The starting design is an antibody Fv modelled against ribonuclease P protein component 1 from Methanococcus aeolicus. Every structure and effect here is predicted, and none rests on measured binding.

Target: MITPYNILRHELIGLDVEITQSTNKSLVGLKGKIVYETRNTINIERFDNSKEVMIPKDIAVFKFKLNEEYIEVIGELLMGRPEDRLKRKIKNIYPY

Starting design: VH: QITLKESGPTLVKPTQTLTLTCTVSGFSVADFSIHWIRQPPGKALEWLGVIYIFDVQLYNAAFMSRLTITKDNSKNQVVLTMNNMDPVDTATYYCARPERGMLALPYWGQGTLVTVSS VL: DIQMTQSPSSLSASVGDRVTITCKASQDVFGELAWYQQKPGKAPKLLIYDATTRDTGVPDRFSGSGYGTDFTFTISSLQPEDIATYFCQQYDSYPRTFGQGTKLEIK

Co-folded model of the target and the binder:
Amino acid sequence: MITPYNILRHELIGLDVEITQSTNKSLVGLKGKIVYETRNTINIERFDNSKEVMIPKDIAVFKFKLNEEYIEVIGELLMGRPEDRLKRKIKNIYPY
Amino acid sequence: QITLKESGPTLVKPTQTLTLTCTVSGFSVADFSIHWIRQPPGKALEWLGVIYIFDVQLYNAAFMSRLTITKDNSKNQVVLTMNNMDPVDTATYYCARPERGMLALPYWGQGTLVTVSS
Amino acid sequence: DIQMTQSPSSLSASVGDRVTITCKASQDVFGELAWYQQKPGKAPKLLIYDATTRDTGVPDRFSGSGYGTDFTFTISSLQPEDIATYFCQQYDSYPRTFGQGTKLEIK
């Protein structure tokens, strides 16, 4: 189960997401499902028009819908190869 | 042209509070995170903390109790405040910025030496 | 905290030599590692990031390799202007940590 404490090392593809803040204001409020991820980007298929948008991780705050709750993550913290991120020790990235 | 410049006092007495300002040009502090790093004379660099583009900070736990990083987007400045300075805090202090798509730090200020002594 | 240990701590070599510096992380840092050059009185200069990628404008003689805990930095043919201290930095875990440095001198 994905929790607020392990999202940084969890598979992101298939999660519902909203962009809540961005240096590109036109992205704020974008909602969709993550369909692809690279070291530095997340691709979101928008709920409203089914179009895929490639979003740089380091320009945005992402709000993920987890089964029973939401968690906001600064996208710069999601940087890194997806396969490496799945193996990280959460305490070393998020000491709180 | 991207530049960062640290400014503030070069001499601080023990127990006093250090305040350093990183003034940037060629970009906005609203668009990039700013890191603070220090280097004691002849020693390794120490990462102090970062302020992200959305006013969220992350600090090195070793300094967390006395360290504050803030920013002012309108002045294009980031401010480091470190309380209760000690002679072991004598170091050159740097601010630095990543590039888009990068966690490493290609842009550094020139650094400012802060000496803590009575 | 992740400790970064460099070898050697100092090195003396001739122009044209191949120079190799190693960096070992106390825990897996995957590919989240950079190499910096620092000349006396100057800020660090980024050379290599993500373990193997040269930063823009960095000469081809500089290269990096490794993944996980063991990393290598190589200067393929040493030039006079390469006199500096070189150090690694991991950015997988917070706090970010730096190696103690390798001082490179020309014979």

Numbering is sequential along each chain. The heavy chain covers a partly hydrophobic patch around the target's Ile59, Ile74 and Leu77, with polar contacts to Asn40, Asp58 and Glu76. The light chain sits on a mostly basic surface that includes the target's Arg39, Lys87 and Arg88.

Round 1 puts serine in place of Ala30, lysine in place of Pro98 and tyrosine in place of Gly101, all heavy-chain. Ala30 and Pro98 graze the target's Thr23 and Glu76 respectively, while the Gly101 backbone hydrogen-bonds to Asn40 and Asp58. This variant is predicted to bind about as strongly, so the parent sequence, meaning the best so far, stays. Lys98 forms a salt bridge with target Asp58, and Tyr101 keeps the backbone bonds while resting on Asn40 and Pro56. The contacts don't explain why this brings no benefit.

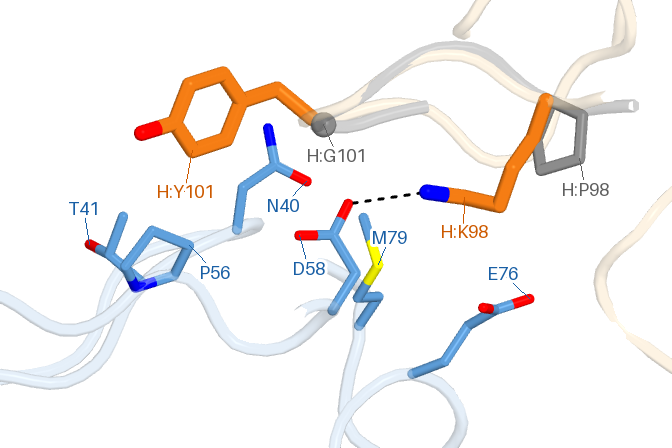
Tyrosine in place of heavy-chain Gly101 and lysine in place of Pro98, with old side chains gray, new ones orange and target residues, including Asn40, Pro56 and Asp58, blue. These views use one predicted model apiece and draw its polar contacts as dashes; the text counts only contacts that most of the models share.

Round 2 tries methionine in place of heavy-chain Leu103, which lies against target Glu76 and Met79. The predicted effect is roughly neutral for binding, and leucine stays. Methionine keeps only the Met79 contact, while the backbone of heavy-chain residues 57 to 59 gains hydrogen bonds to target Tyr94. These changes may offset each other.

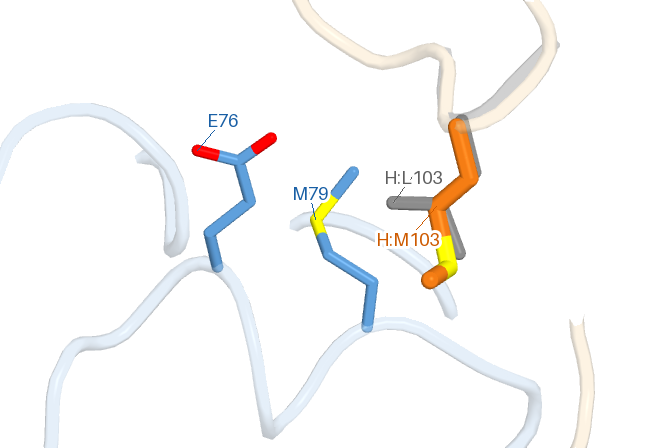
Methionine in place of heavy-chain Leu103, beside target Glu76 and Met79.

Round 3 has arginine in place of heavy-chain Gly101, serine in place of light-chain Gln27 and arginine in place of light-chain Phe30. On the target, Gly101 bonds to Asn40 and Asp58, Gln27 bonds to Asn92, and Phe30 covers Asp84, Lys87 and Arg88. The computed binding call is a large loss. No reliable pose emerges, though adding arginines near a basic surface is a plausible cause.

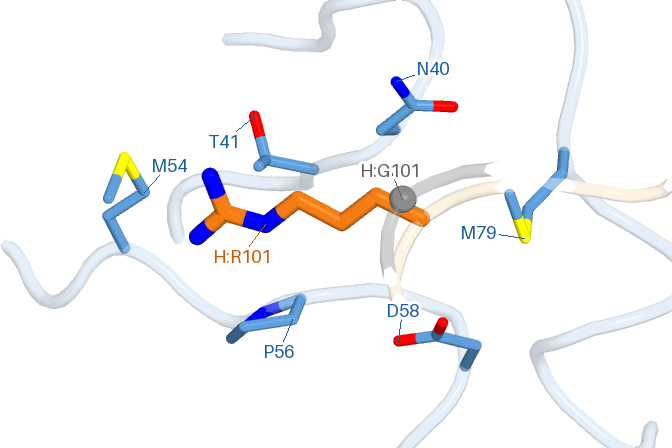
Arginine in place of heavy-chain Gly101, with target Asn40, Pro56 and Asp58.

Round 4 puts arginine in place of Ser33, asparagine in place of Phe54 and arginine in place of Pro98, all heavy-chain. Ser33 hydrogen-bonds to target Glu76, Pro98 brushes it, and Phe54 covers Gln21, Ser22, Ala60 and Val61. The variant is expected to bind far less strongly. Its placement is too uncertain to read contacts from, but lost aromatic packing and crowding by the arginines could both contribute.

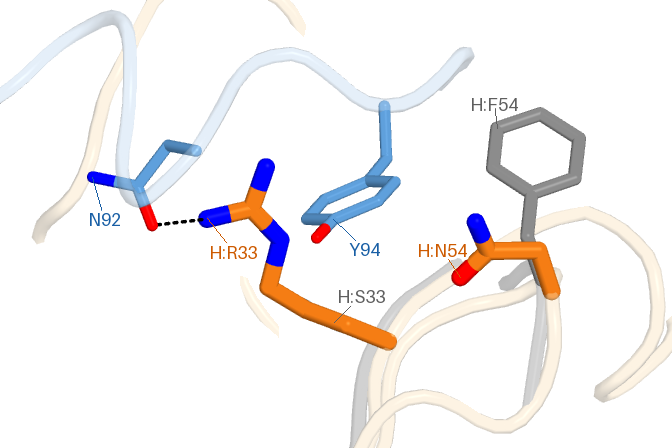
Asparagine in place of heavy-chain Phe54 and arginine in place of Ser33, with the old binder overlaid on the new pose and target Asn92 and Tyr94 drawn.

Round 5 combines asparagine in place of heavy-chain Pro98, at the edge of target Glu76, with tyrosine in place of light-chain Gln27, which bonds to target Asn92. The modelled effect is unfavorable for binding. Asn98 still only grazes Glu76, and Tyr27 trades the hydrogen bond for a faint touch on target Lys89. That may be the cost, along with heavy-chain Ile53 slipping off target Ile59.

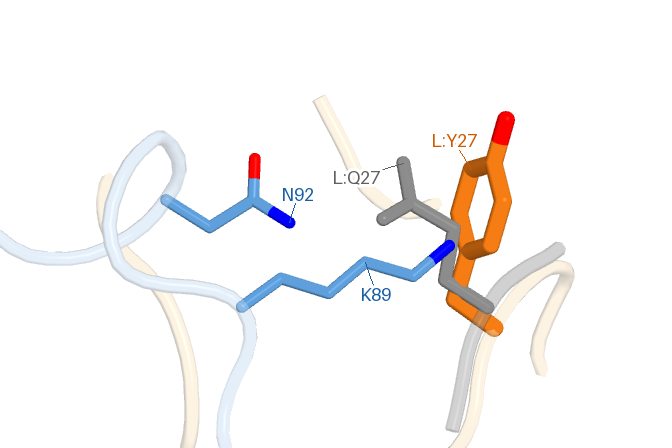
Tyrosine in place of light-chain Gln27, near target Lys89 and Asn92.

Round 6 tries aspartate in place of light-chain Ser93, which rests on target Asn92. The predicted binding call is a gain, and Asp93 joins the parent sequence. It makes only glancing contact with target Lys89, Lys91 and Asn92, so the likely benefit is longer-range attraction to the lysines.

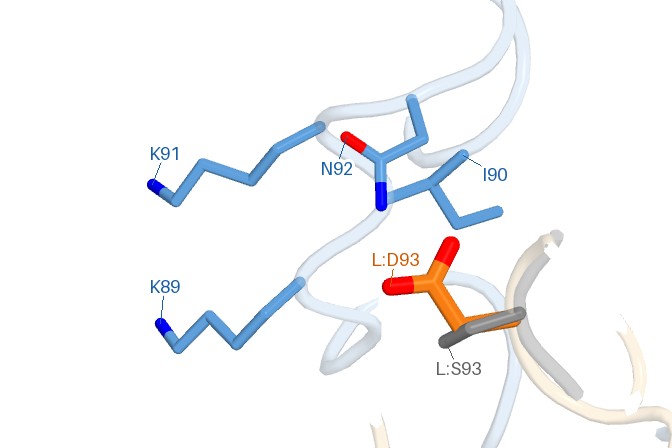
Aspartate in place of light-chain Ser93, near target Lys89, Lys91 and Asn92.

Round 7 puts arginine in place of light-chain Glu32, which now bridges to target Arg39 and Arg88 while sitting near the like-charged Asp84. This variant is predicted to bind less strongly. Arg32 hydrogen-bonds to the backbone of target Met79, but it gives up the salt bridges and presses a positive charge against Arg88, which presumably outweighs the new bond.

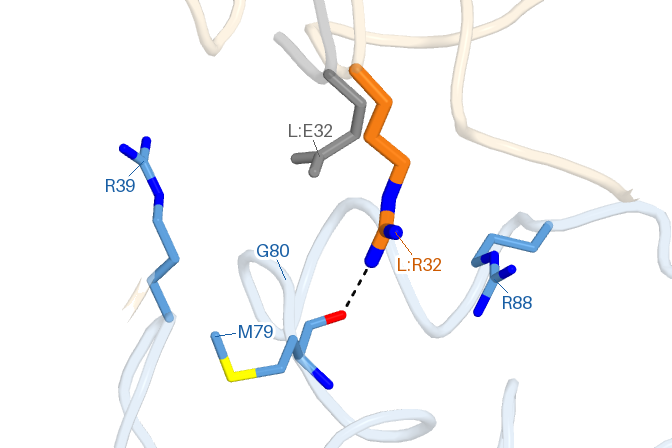
Arginine in place of light-chain Glu32, among target Arg39, Met79 and Arg88.

Round 8 has lysine in place of Gln57 and glutamine in place of Met102, both heavy-chain. The Gln57 backbone bonds to target Tyr96, and Met102 skims Asp58 and Met79. The computed effect is favorable for binding, and both mutations carry forward. Their own contacts hardly change. Elsewhere, heavy-chain Ile53 picks up target Thr23 and Ile74 and light-chain Tyr67 bonds to target Arg81, although heavy-chain Phe54 leaves Val61. The benefit may be indirect, and neither mutation can claim it alone.

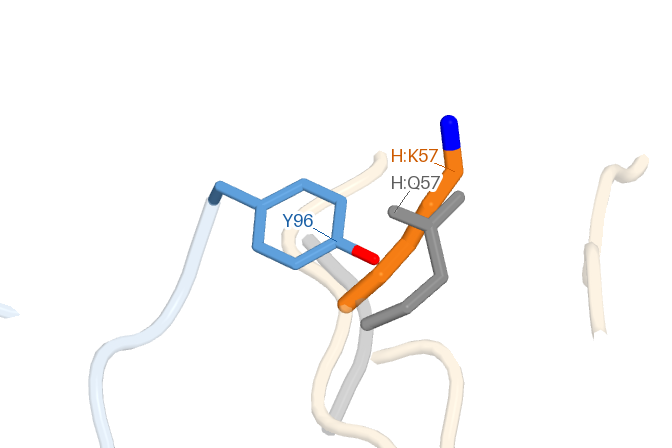
Lysine in place of heavy-chain Gln57, beside target Tyr96.

Round 9 puts arginine in place of heavy-chain Leu58, which contacts target Ile93, and glutamine in place of heavy-chain Gly101, the backbone partner of Asn40 and Asp58. The modelled binding call is a large loss. Gln101 keeps those bonds, Arg58 shifts to target Leu77, and heavy-chain Arg100 loses its hydrogen bond and packing with target Asp58. Since round 1 tolerates tyrosine at 101, bulk there is a poor explanation. The lost Ile93 contact or the loosened Arg100 seems likelier.

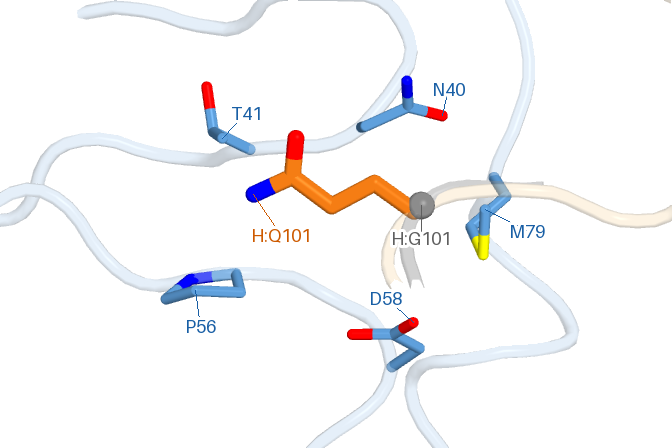
Glutamine in place of heavy-chain Gly101, near target Asn40 and Asp58.

Round 10 combines leucine in place of heavy-chain Ile53, methionine in place of light-chain Glu32 and glutamate in place of light-chain Asp92. On the target, Ile53 touches Thr23, Ile59 and Ile74, Glu32 pairs with Arg39 and Arg88, and Asp92 pairs with Arg88 while its backbone bonds to Lys91. The variant is expected to bind less strongly. Glu92 still pairs with Arg88, but Leu53 keeps only Ile59 and Met32 cannot form salt bridges, so either of those could be responsible.

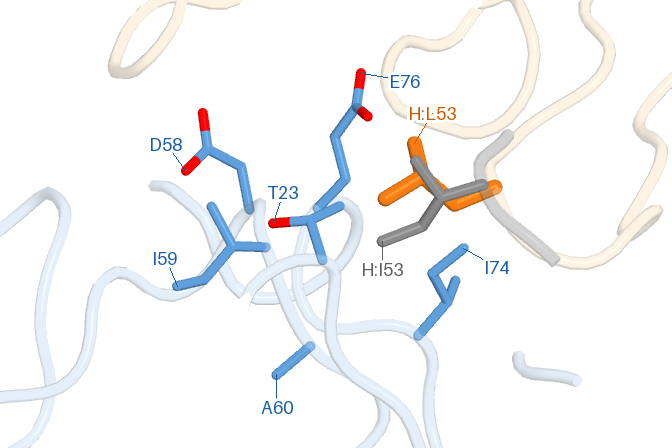
Leucine in place of heavy-chain Ile53, with target Thr23, Ile59, Ile74 and Glu76.

Round 11 isolates leucine in place of heavy-chain Ile53, again starting from contacts with target Thr23, Ile59 and Ile74. The predicted effect is unfavorable for binding. Leucine misses Ile74, and nearby heavy-chain Asp31 comes off Thr23. The two side chains are isomers, which suggests that the position of the branch matters here.

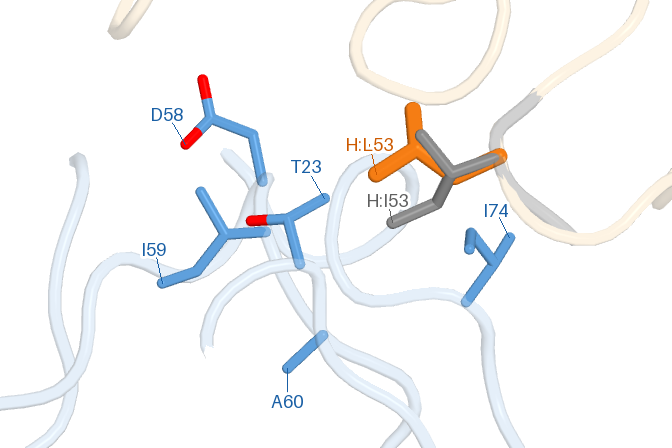
Leucine in place of heavy-chain Ile53, with target Thr23, Ile59 and Ile74.

Round 12 has alanine in place of Val56 and valine in place of Arg100, both heavy-chain. Val56 sits on target Ile74, while Arg100 lies along Ile59 and holds Asp58 by a salt bridge and a hydrogen bond. The computed binding call is a large loss. Both shorter side chains scarcely reach the target, and heavy-chain Ser33 loses its bond to Glu76. Releasing Asp58 is a likely cause, though the mutations aren't tested separately.

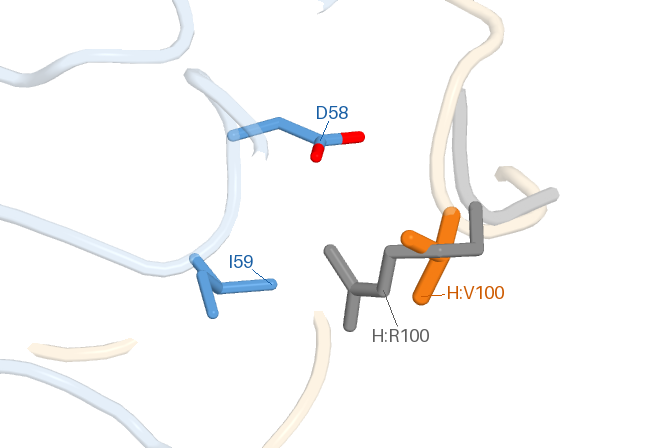
Valine in place of heavy-chain Arg100, beside target Asp58 and Ile59.

Round 13 puts methionine in place of heavy-chain Tyr52, aspartate in place of light-chain Gly31 and glutamate in place of light-chain Asp92. Tyr52 covers target Ile74, Glu76 and Leu77, Gly31 has no consistent partner, and Asp92 engages target Arg88 and Lys91. This variant is predicted to bind more strongly and becomes the parent sequence. Met52 keeps Ile74 and Glu76, Glu92 forms salt bridges with both Arg88 and Lys91, and Asp31 takes over target Arg39 from light-chain Glu32, along with its closeness to Asp84. Better charge pairing may explain it, but no single mutation gets the credit.

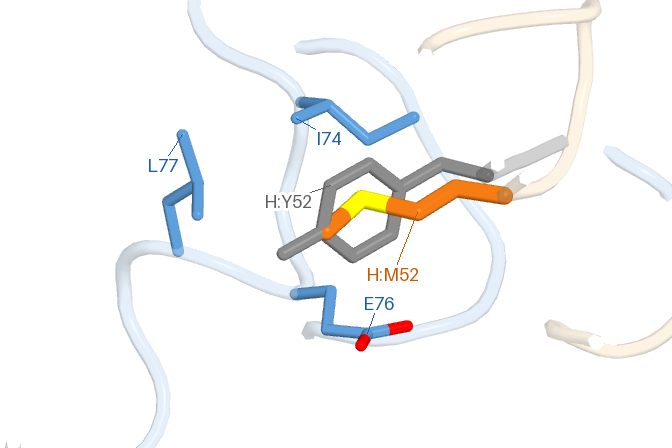
Methionine in place of heavy-chain Tyr52, near target Ile74, Glu76 and Leu77.

Round 14 tries glutamine in place of heavy-chain Lys57, which skims target residues 94 to 96, and tyrosine in place of light-chain Phe30, which rests on target Asp84 and Lys87. The expected effect is unfavorable for binding. Gln57 grazes Tyr96, Tyr30 exchanges Lys87 for packing and a hydrogen bond with Arg88, and heavy-chain Leu58 moves from target Ile93 to Tyr96. With contacts both gained and lost, the cause is unclear.

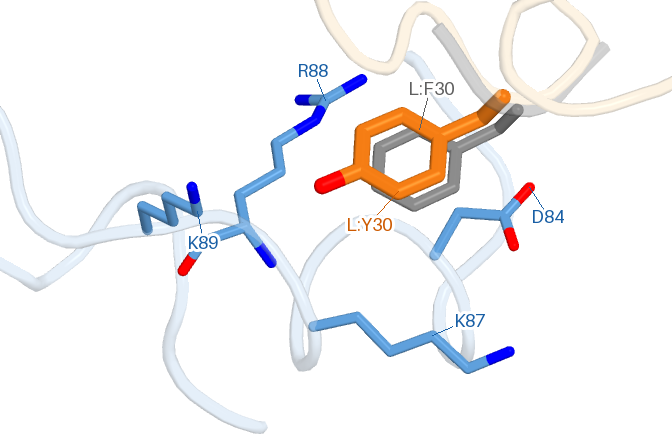
Tyrosine in place of light-chain Phe30, near target Asp84, Lys87 and Arg88.

The best design overall is the round 13 variant, predicted to bind far better than the start, with a confidently modelled interface. It carries heavy-chain Met52, Lys57 and Gln102 and light-chain Asp31, Glu92 and Asp93.

Final design: VH: QITLKESGPTLVKPTQTLTLTCTVSGFSVADFSIHWIRQPPGKALEWLGVIMIFDVKLYNAAFMSRLTITKDNSKNQVVLTMNNMDPVDTATYYCARPERGQLALPYWGQGTLVTVSS VL: DIQMTQSPSSLSASVGDRVTITCKASQDVFDELAWYQQKPGKAPKLLIYDATTRDTGVPDRFSGSGYGTDFTFTISSLQPEDIATYFCQQYEDYPRTFGQGTKLEIK

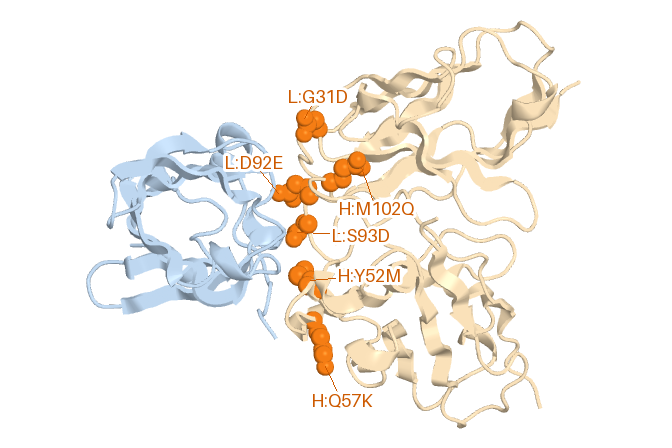
The whole final complex, with the target pale blue, the binder pale orange and side chains that differ from the start as orange spheres.

Against this target, the predictions favor acidic light-chain residues at 31, 32, 50, 92 and 93, facing the target's Arg39, Arg88 and Lys91, with aromatic light-chain Phe30, Tyr67 and Tyr94 packing alongside. On the heavy chain they favor hydrophobic side chains at 52, 53, 54, 56, 58 and 103. The polar anchors are heavy-chain Ser33 on target Glu76, Arg100 on Asp58, and the backbone of position 101 on Asn40 and Asp58.

The clearest things to avoid, each predicted to weaken binding on its own, are arginine at light-chain 32 and leucine at heavy-chain 53. Shortening heavy-chain Arg100, making Phe54 polar and adding arginines elsewhere in the interface also look risky, although that evidence comes only from combined mutations.